Fitting a helical minibinder to a Bacillota nuclease

How do you cover an oily patch of protein while satisfying the polar groups around it? Our target, a nuclease from Bacillota, presents aromatic and aliphatic side chains on its strands, a loop with exposed hydrogen-bonding groups, and a helix that mixes leucines with charged residues. An 85-residue minibinder meets this surface with its second and third helices.

Target sequence: MNEARIEQRLNKKVKEHGGLAIKFVSPGFAGVPDRLVLFNGSKIAFAELKAPAKKLRLLQQKRKKQLEELGFKVYKIDSYEAVDRMLEEMVT

Starting binder: NNNEEDKATPAARAEIKARVRRIAVRLKPVLEALPDDELVQALVRALGEVARDADRSDNARDARDQLTVTEVILARYEEKVARDQ

Here is the predicted structure of the unmutated complex.
Amino acid sequence: MNEARIEQRLNKKVKEHGGLAIKFVSPGFAGVPDRLVLFNGSKIAFAELKAPAKKLRLLQQKRKKQLEELGFKVYKIDSYEAVDRMLEEMVT
Amino acid sequence: NNNEEDKATPAARAEIKARVRRIAVRLKPVLEALPDDELVQALVRALGEVARDADRSDNARDARDQLTVTEVILARYEEKVARDQ
Repeated sequence: MNEARIEQRLNKKVKEHGGLAIKFVSPGFAGVPDRLVLFNGSKIAFAELKAPAKKLRLLQQKRKKQLEELGFKVYKIDSYEAVDRMLEEMVT
Repeated sequence: NNNEEDKATPAARAEIKARVRRIAVRLKPVLEALPDDELVQALVRALGEVARDADRSDNARDARDQLTVTEVILARYEEKVARDQ
């Protein structure tokens, strides 16, 4: 599945449900998932669309655990189906 | 995205700097409570990046997005610190 098409679906579906998908990349946030998804009612999740460089994989795993310990959901979004599942969980 | 709201005008840069200062005030007690937490350290670094870049970037959207992500994570740490006290 083409990442650009998956990204387009994510942005479309999030917007259709009144949410916001923020893309970010920063050295200060090394290993953090590359998307933040926000909906009304304080519904917040991180989403990973792009696989990190190999040297960052262990850091990504650690950051995922840290975010989950804070109560965030972290989704891996590698297909249209993954987008739809995330939206089902976050919106309903 | 090259629309007008994304441009780093003098007003946008001032707003970003003010937001950095407000976030830094909030971050200080969290860092003091959890000085060894690596993600808290990442928040400090991310905030510093925005502060250093505020006068150099022509695009305000990246700075605002970084600040939003920082604030989202920081809010959960503030809750954690409040509960643990």

Every structure and outcome here is a computed prediction, untested by experiment. Each design is made from the baseline, the best binder so far, and compared with it. Residues belong to the binder unless I call them the target's.

Problem: We swap E to Q at position 49, V to I at positions 69 and 72, and Y to F at position 77. Is the binder predicted to become less sticky?

Solution: Yes, much less. In the baseline, V69 and V72 sit against the hydrophobic patch around target L36, E49 hydrogen-bonds to the target loop, and Y77 touches target L70. The variant has no reliable placement. Larger side chains may crowd the patch, but we cannot single out one swap.

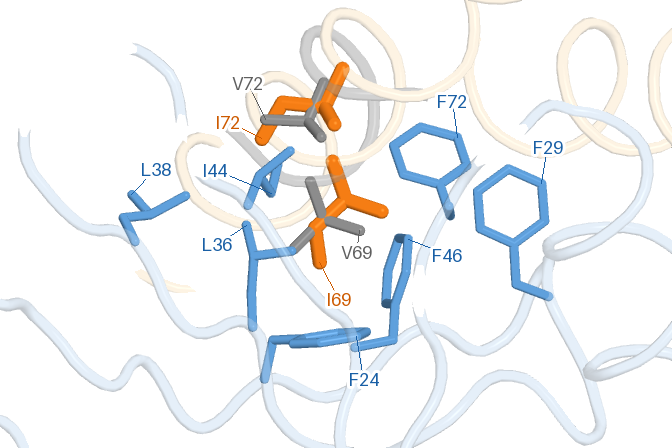
V to I at positions 69 and 72, with old side chains gray, new ones orange, and target residues including F24, L36 and I44 blue. These views use one predicted model apiece and draw its polar contacts as dashes; the description keeps to bonds found in a majority of the models.

Problem: What affinity change do you expect from D to P at position 37, E to D at 49, Y to F at 77 and K to R at 80?

Solution: A large predicted decrease, with no trustworthy bound structure. D37 and K80 only graze the target helix beforehand. Shortening E49 could break its hydrogen bonds to target S26 and G28, though the proline or the missing tyrosine hydroxyl could also matter.

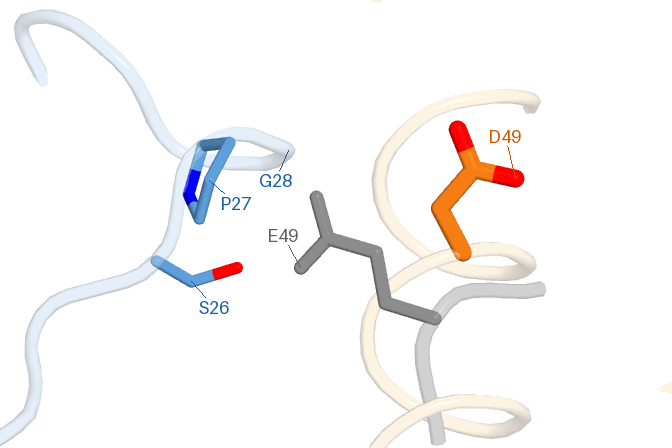
E to D at position 49, laid onto the earlier pose beside target S26, P27 and G28.

Problem: Will the target be bound less tightly after R to V at position 76?

Solution: Yes, less tightly, by prediction. R76 lies against target L70 and F72 and hydrogen-bonds to the backbone of target L70 and G71. Valine keeps the nonpolar contact but cannot make those bonds, and its branched shape may suit the helix poorly.

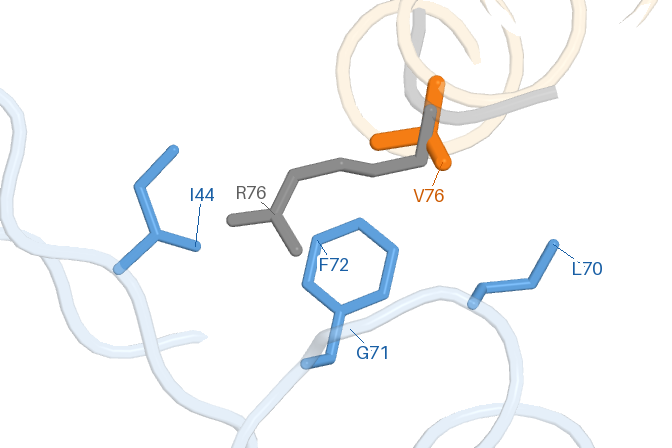
R to V at position 76, near target L70, G71 and F72.

Problem: Take R to E at position 45, E to R at 49, D to T at 65 and V to A at 72. Does modelled stickiness fall?

Solution: Yes, sharply, and the binder's placement becomes uncertain. Reversing the charge of R45 should ease repulsion from target R63. But alanine offers less than V72 to target L36, I44 and F72, and the residues facing target S26 and I22 change too, so the cause stays open.

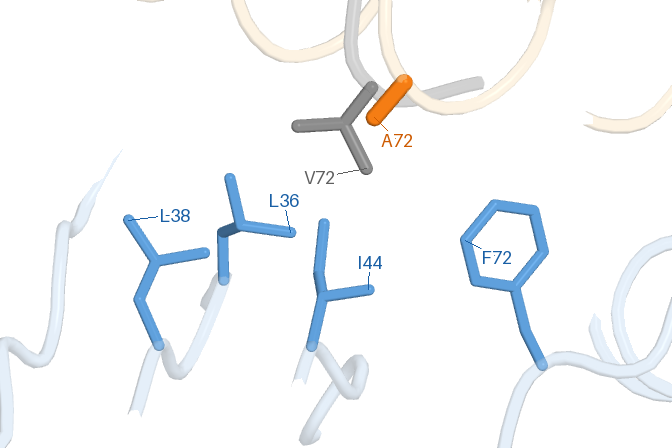
V to A at position 72, near target L36, I44 and F72.

Problem: What is the expected affinity change for V to R at position 69?

Solution: A decrease. Valine touches target F24, F29 and L36, whereas arginine keeps both rings and trades target L36 for F46. Placing a charge among these oily groups is probably costly.

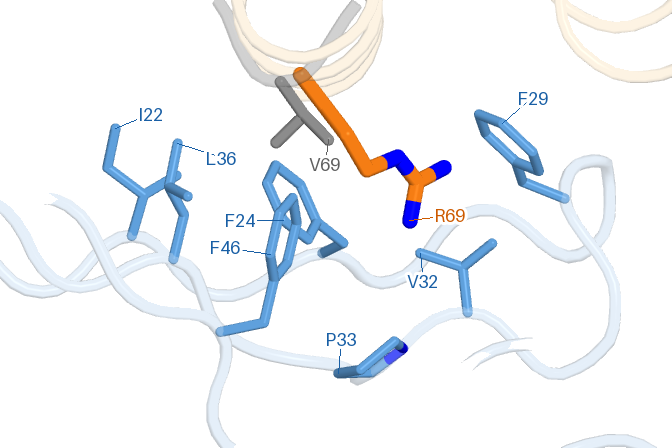
V to R at position 69, among target F24, F29, L36 and F46.

Problem: Is binding predicted to loosen after R to W at position 76?

Solution: Yes, it loosens. Tryptophan rests on target L70, G71 and F72 without arginine's hydrogen bonds. The binder shifts, perhaps to accommodate the ring, and E38 loses its salt bridge to target K62.

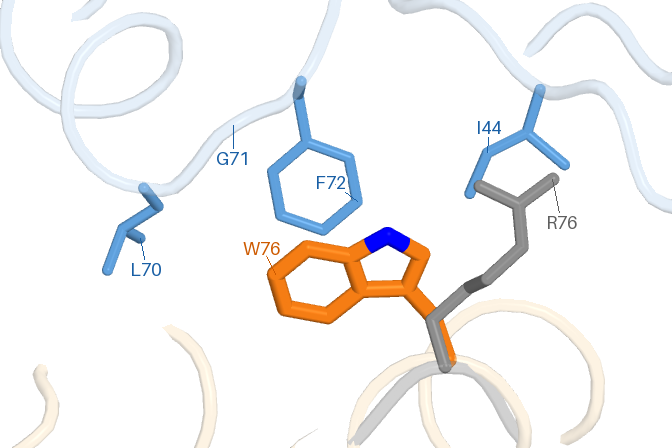
R to W at position 76 near target L70, G71 and F72, with the old binder laid onto the new pose.

Problem: With D to I at position 37 and L to A at 39, does the binder become less sticky?

Solution: Yes, far less in the prediction, which finds no convincing pose. L39 ordinarily leans on target Q66 and L67, while D37 just brushes target Q66. Lost leucine packing is a plausible cause, though neither swap is tested alone.

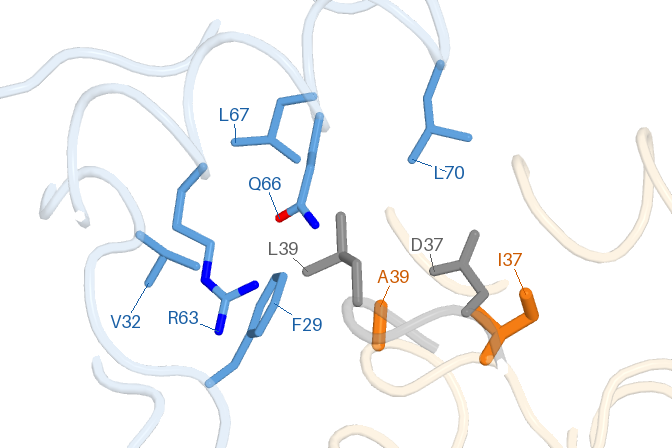
D to I at position 37 and L to A at 39, near target R63, Q66 and L67.

Problem: How should computed affinity respond to E to R at position 49?

Solution: It falls. Glutamate hydrogen-bonds to target S26 and the backbone of target G28, while arginine retains only the contact with target P27. This loop seems to prefer a hydrogen-bond acceptor.

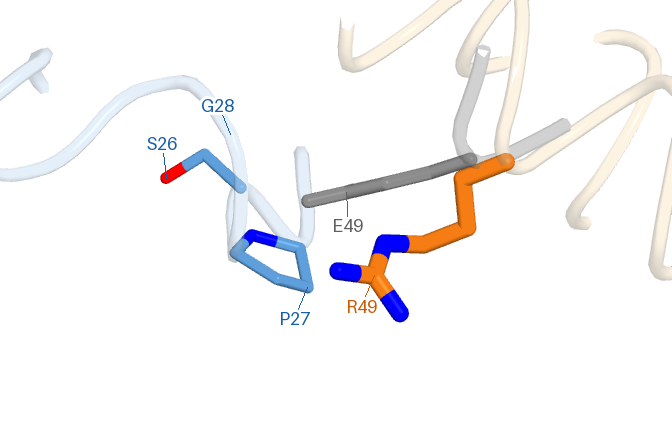
E to R at position 49, beside target S26, P27 and G28.

Problem: Will the target be held less tightly after E to W at position 49?

Solution: Yes, the modelled hold is weaker. Tryptophan also touches target P27 and forfeits both hydrogen bonds. A broad ring apparently cannot replace the carboxylate.

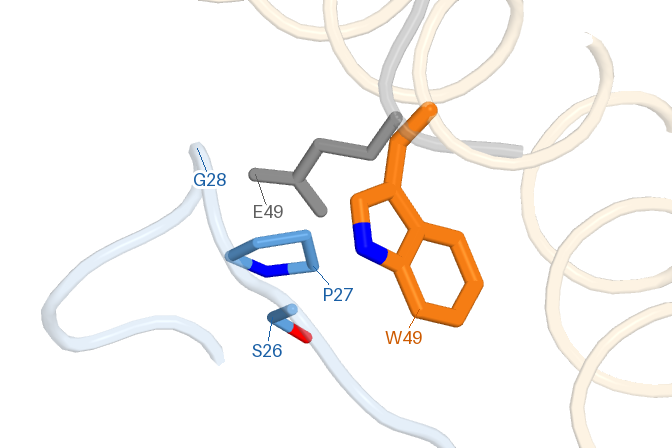
E to W at position 49, beside target S26, P27 and G28.

Problem: Now swap Q to K at position 66 and R to G at 76. Is the binder less sticky?

Solution: No, it is predicted to be stickier, and this becomes the baseline. K66 rests against target S26, where glutamine made a hydrogen bond, and G76 hardly reaches target L70 and F72. Meanwhile V72 gains contact with target F46, and K80 with target L70. Removing the side chain may let the helix settle in a way valine and tryptophan do not, but the gain could equally come from K66.

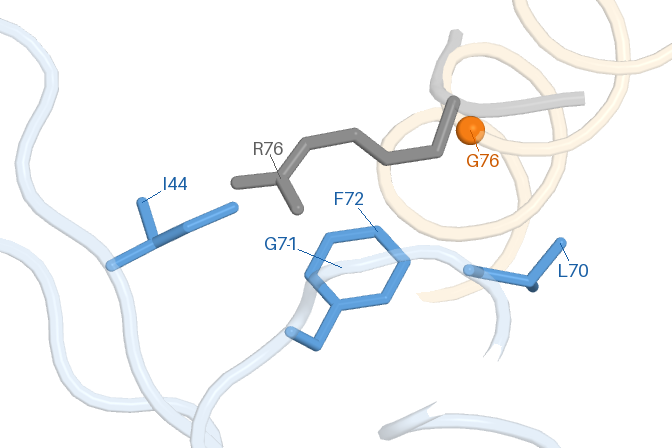
R to G at position 76, near target L70, G71 and F72.

Problem: What is the expected affinity change for D to V at position 65 with K to V at 80?

Solution: A large decrease, leaving no dependable pose. D65 touches target I22, and K80 now touches target L70. Valine may lack lysine's reach or strain the helix, so an oily neighbor does not guarantee that an oily swap fits.

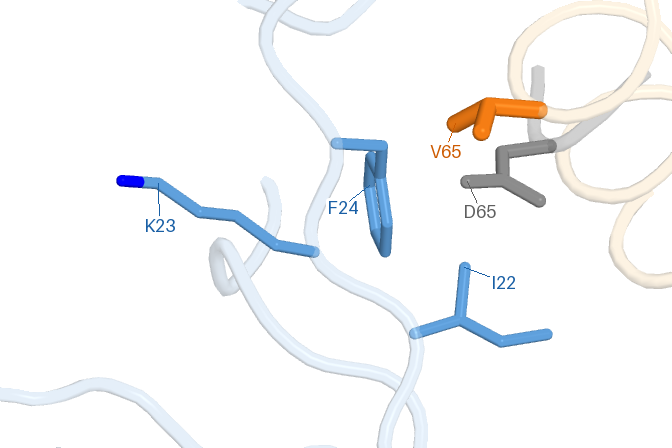
D to V at position 65, laid onto the earlier pose beside target I22, K23 and F24.

Problem: Will binding be less tight after V to I at position 69 alone?

Solution: Yes, predicted binding weakens. Both side chains touch target F24, F29 and L36, so the contacts do not explain it. Perhaps the extra carbon lacks room.

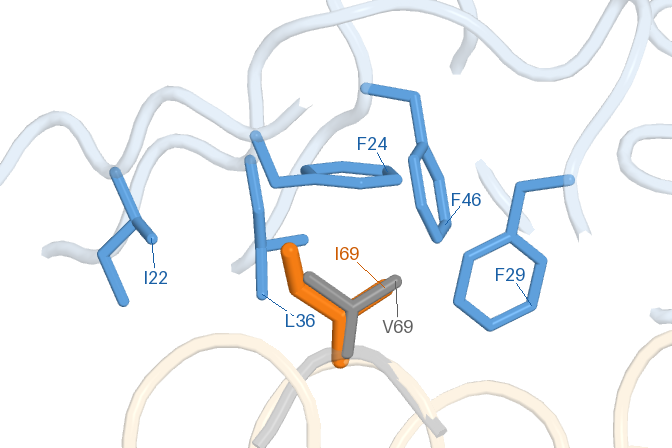
V to I at position 69, among target F24, F29 and L36.

Problem: Do E to D at position 38 and L to M at 39 reduce predicted stickiness?

Solution: No, it is about equal, and the baseline stays. Aspartate preserves the salt bridges to target K62 and R63 and adds a hydrogen bond to target Q66. Methionine keeps leucine's partners and also reaches target R63. These additions bring no clear net benefit.

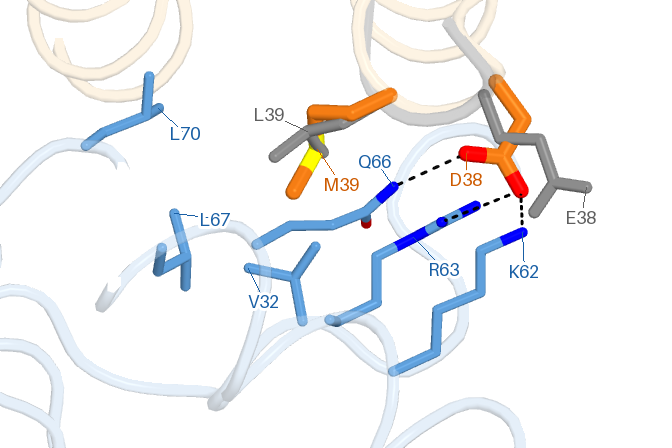
E to D at position 38 and L to M at 39, near target K62, R63, Q66 and L67.

Problem: What affinity change do you expect from A to V at position 46?

Solution: A predicted increase, so we carry V46 forward. Alanine touches target F29, and valine extends that contact to target G28. Its two extra methyl groups probably fill space against the loop.

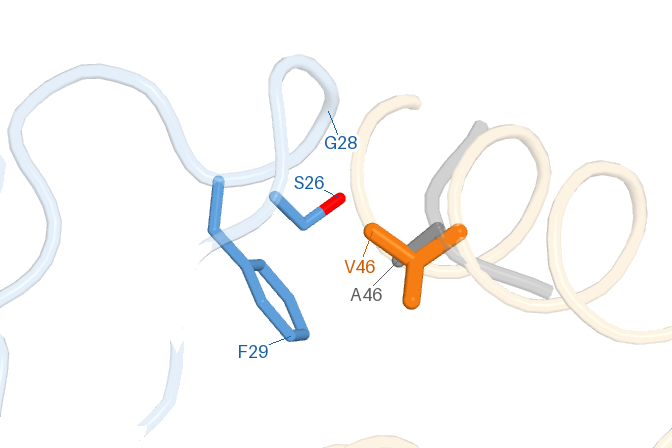
A to V at position 46, beside target G28 and F29.

Problem: Will the target be bound less tightly after E to D at position 38, D to N at 65, Y to L at 77 and E to R at 79?

Solution: No, more tightly as modelled, and all four enter the baseline. D38 again adds a hydrogen bond to target Q66. N65 stays on target I22 and gains a hydrogen bond to the backbone of target K23, possibly because an amide can donate as well as accept. L77 takes over tyrosine's contact with target L70, and R79 only skims the surface. We cannot apportion the credit.

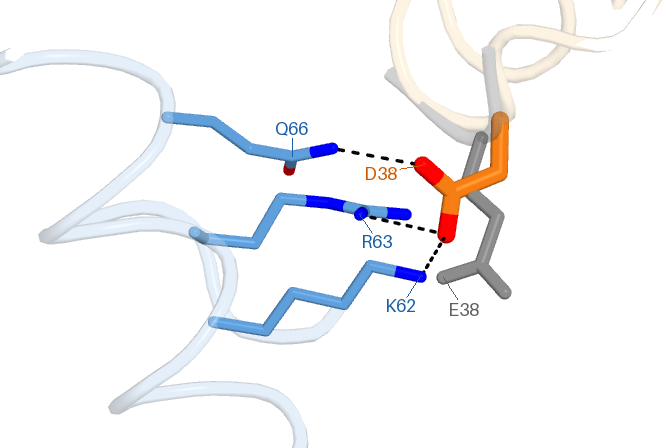
E to D at position 38, beside target K62, R63 and Q66.

Problem: With V to A at position 46 and N to D at 65, does computed stickiness drop?

Solution: Yes, greatly. The binder shifts: position 46 leaves target G28 and F29 for target F24, and position 65 leaves target I22 and K23 for target L20. E49 also loses its bond to target S26. Both restored residues served in earlier baselines, so their effect seems to depend on context.

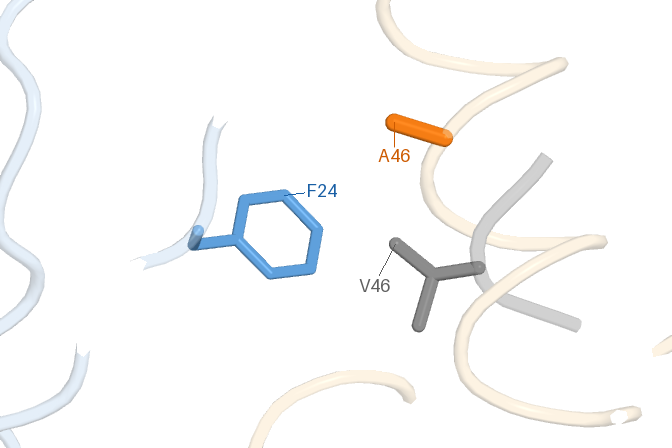
V to A at position 46 near target F24, with the old binder laid onto the new pose.

Problem: What is the expected affinity change for T to Y at position 68?

Solution: None to speak of, so T68 stays. Threonine touches target I22, and tyrosine reaches target L36 and L38 as well. The contacts do not tell us why this wider coverage earns nothing.

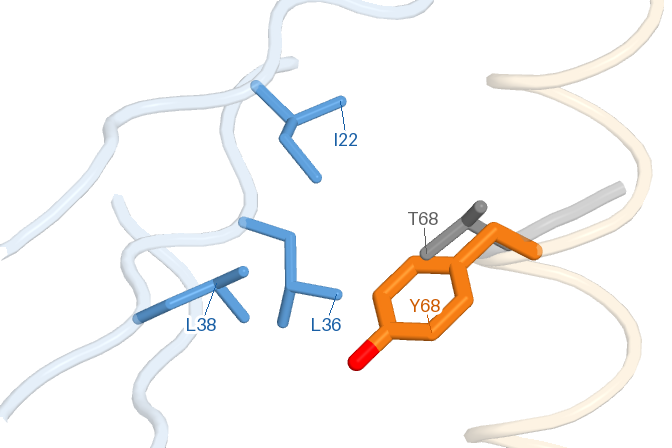
T to Y at position 68, near target I22, L36 and L38.

Problem: Will the target be held less tightly after V to N at position 46 and E to K at 49?

Solution: Yes, less tightly by prediction. In a shifted pose, N46 leaves target G28 and F29, touches target F24 and hydrogen-bonds to the backbone of target V25. K49 has no lasting partner, and D38 loses its salt bridge to target K62. Either swap could be responsible.

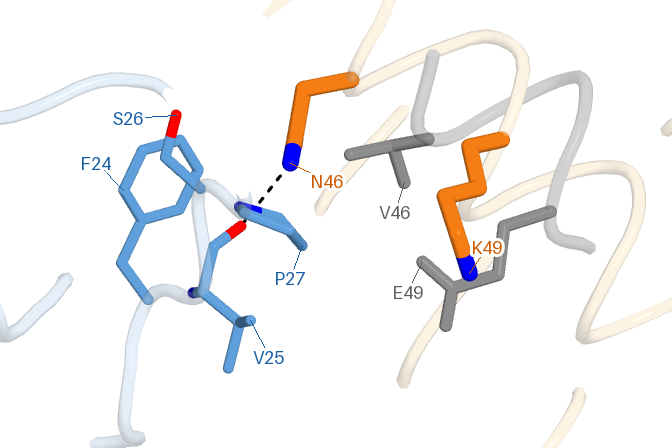
V to N at position 46 and E to K at 49 near target F24, V25 and S26, with the old binder laid onto the new pose.

The best design carries E to D at position 38, A to V at 46, D to N at 65, Q to K at 66, R to G at 76, Y to L at 77 and E to R at 79. It is predicted to bind far better than the start, with a confidently modelled interface.

Final binder: NNNEEDKATPAARAEIKARVRRIAVRLKPVLEALPDDDLVQALVRVLGEVARDADRSDNARDARNKLTVTEVILAGLERKVARDQ

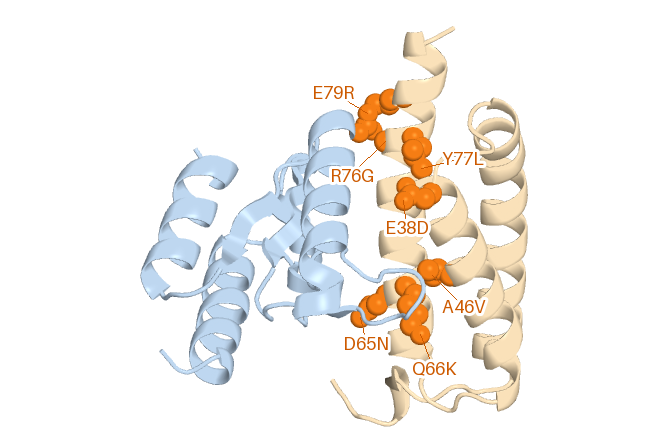
The whole final complex, with the target pale blue, the binder pale orange, and side chains that differ from the start as orange spheres.

So what does this target want? The predictions favor a compact hydrophobic center: V69 against target F24, F29 and L36, V72 against target L36, I44, F46 and F72, and I73 against target F46 and L67. Valine at position 46, covering target G28 and F29, is the one improvement isolated by a single swap. L39, L77 and K80 lie along the target helix.

Around that center, they favor an acid at position 38 for target K62 and R63, and glutamate at 49 for target S26. N65, which bonds to the backbone of target K23, and the pairing of K66 with G76 are supported only in combination. They disfavor a larger or charged residue at 69, a basic or aromatic one at 49, and valine or tryptophan at 76. Extra contact alone is not enough, and a swap that displaces the binder can cost it polar partners elsewhere.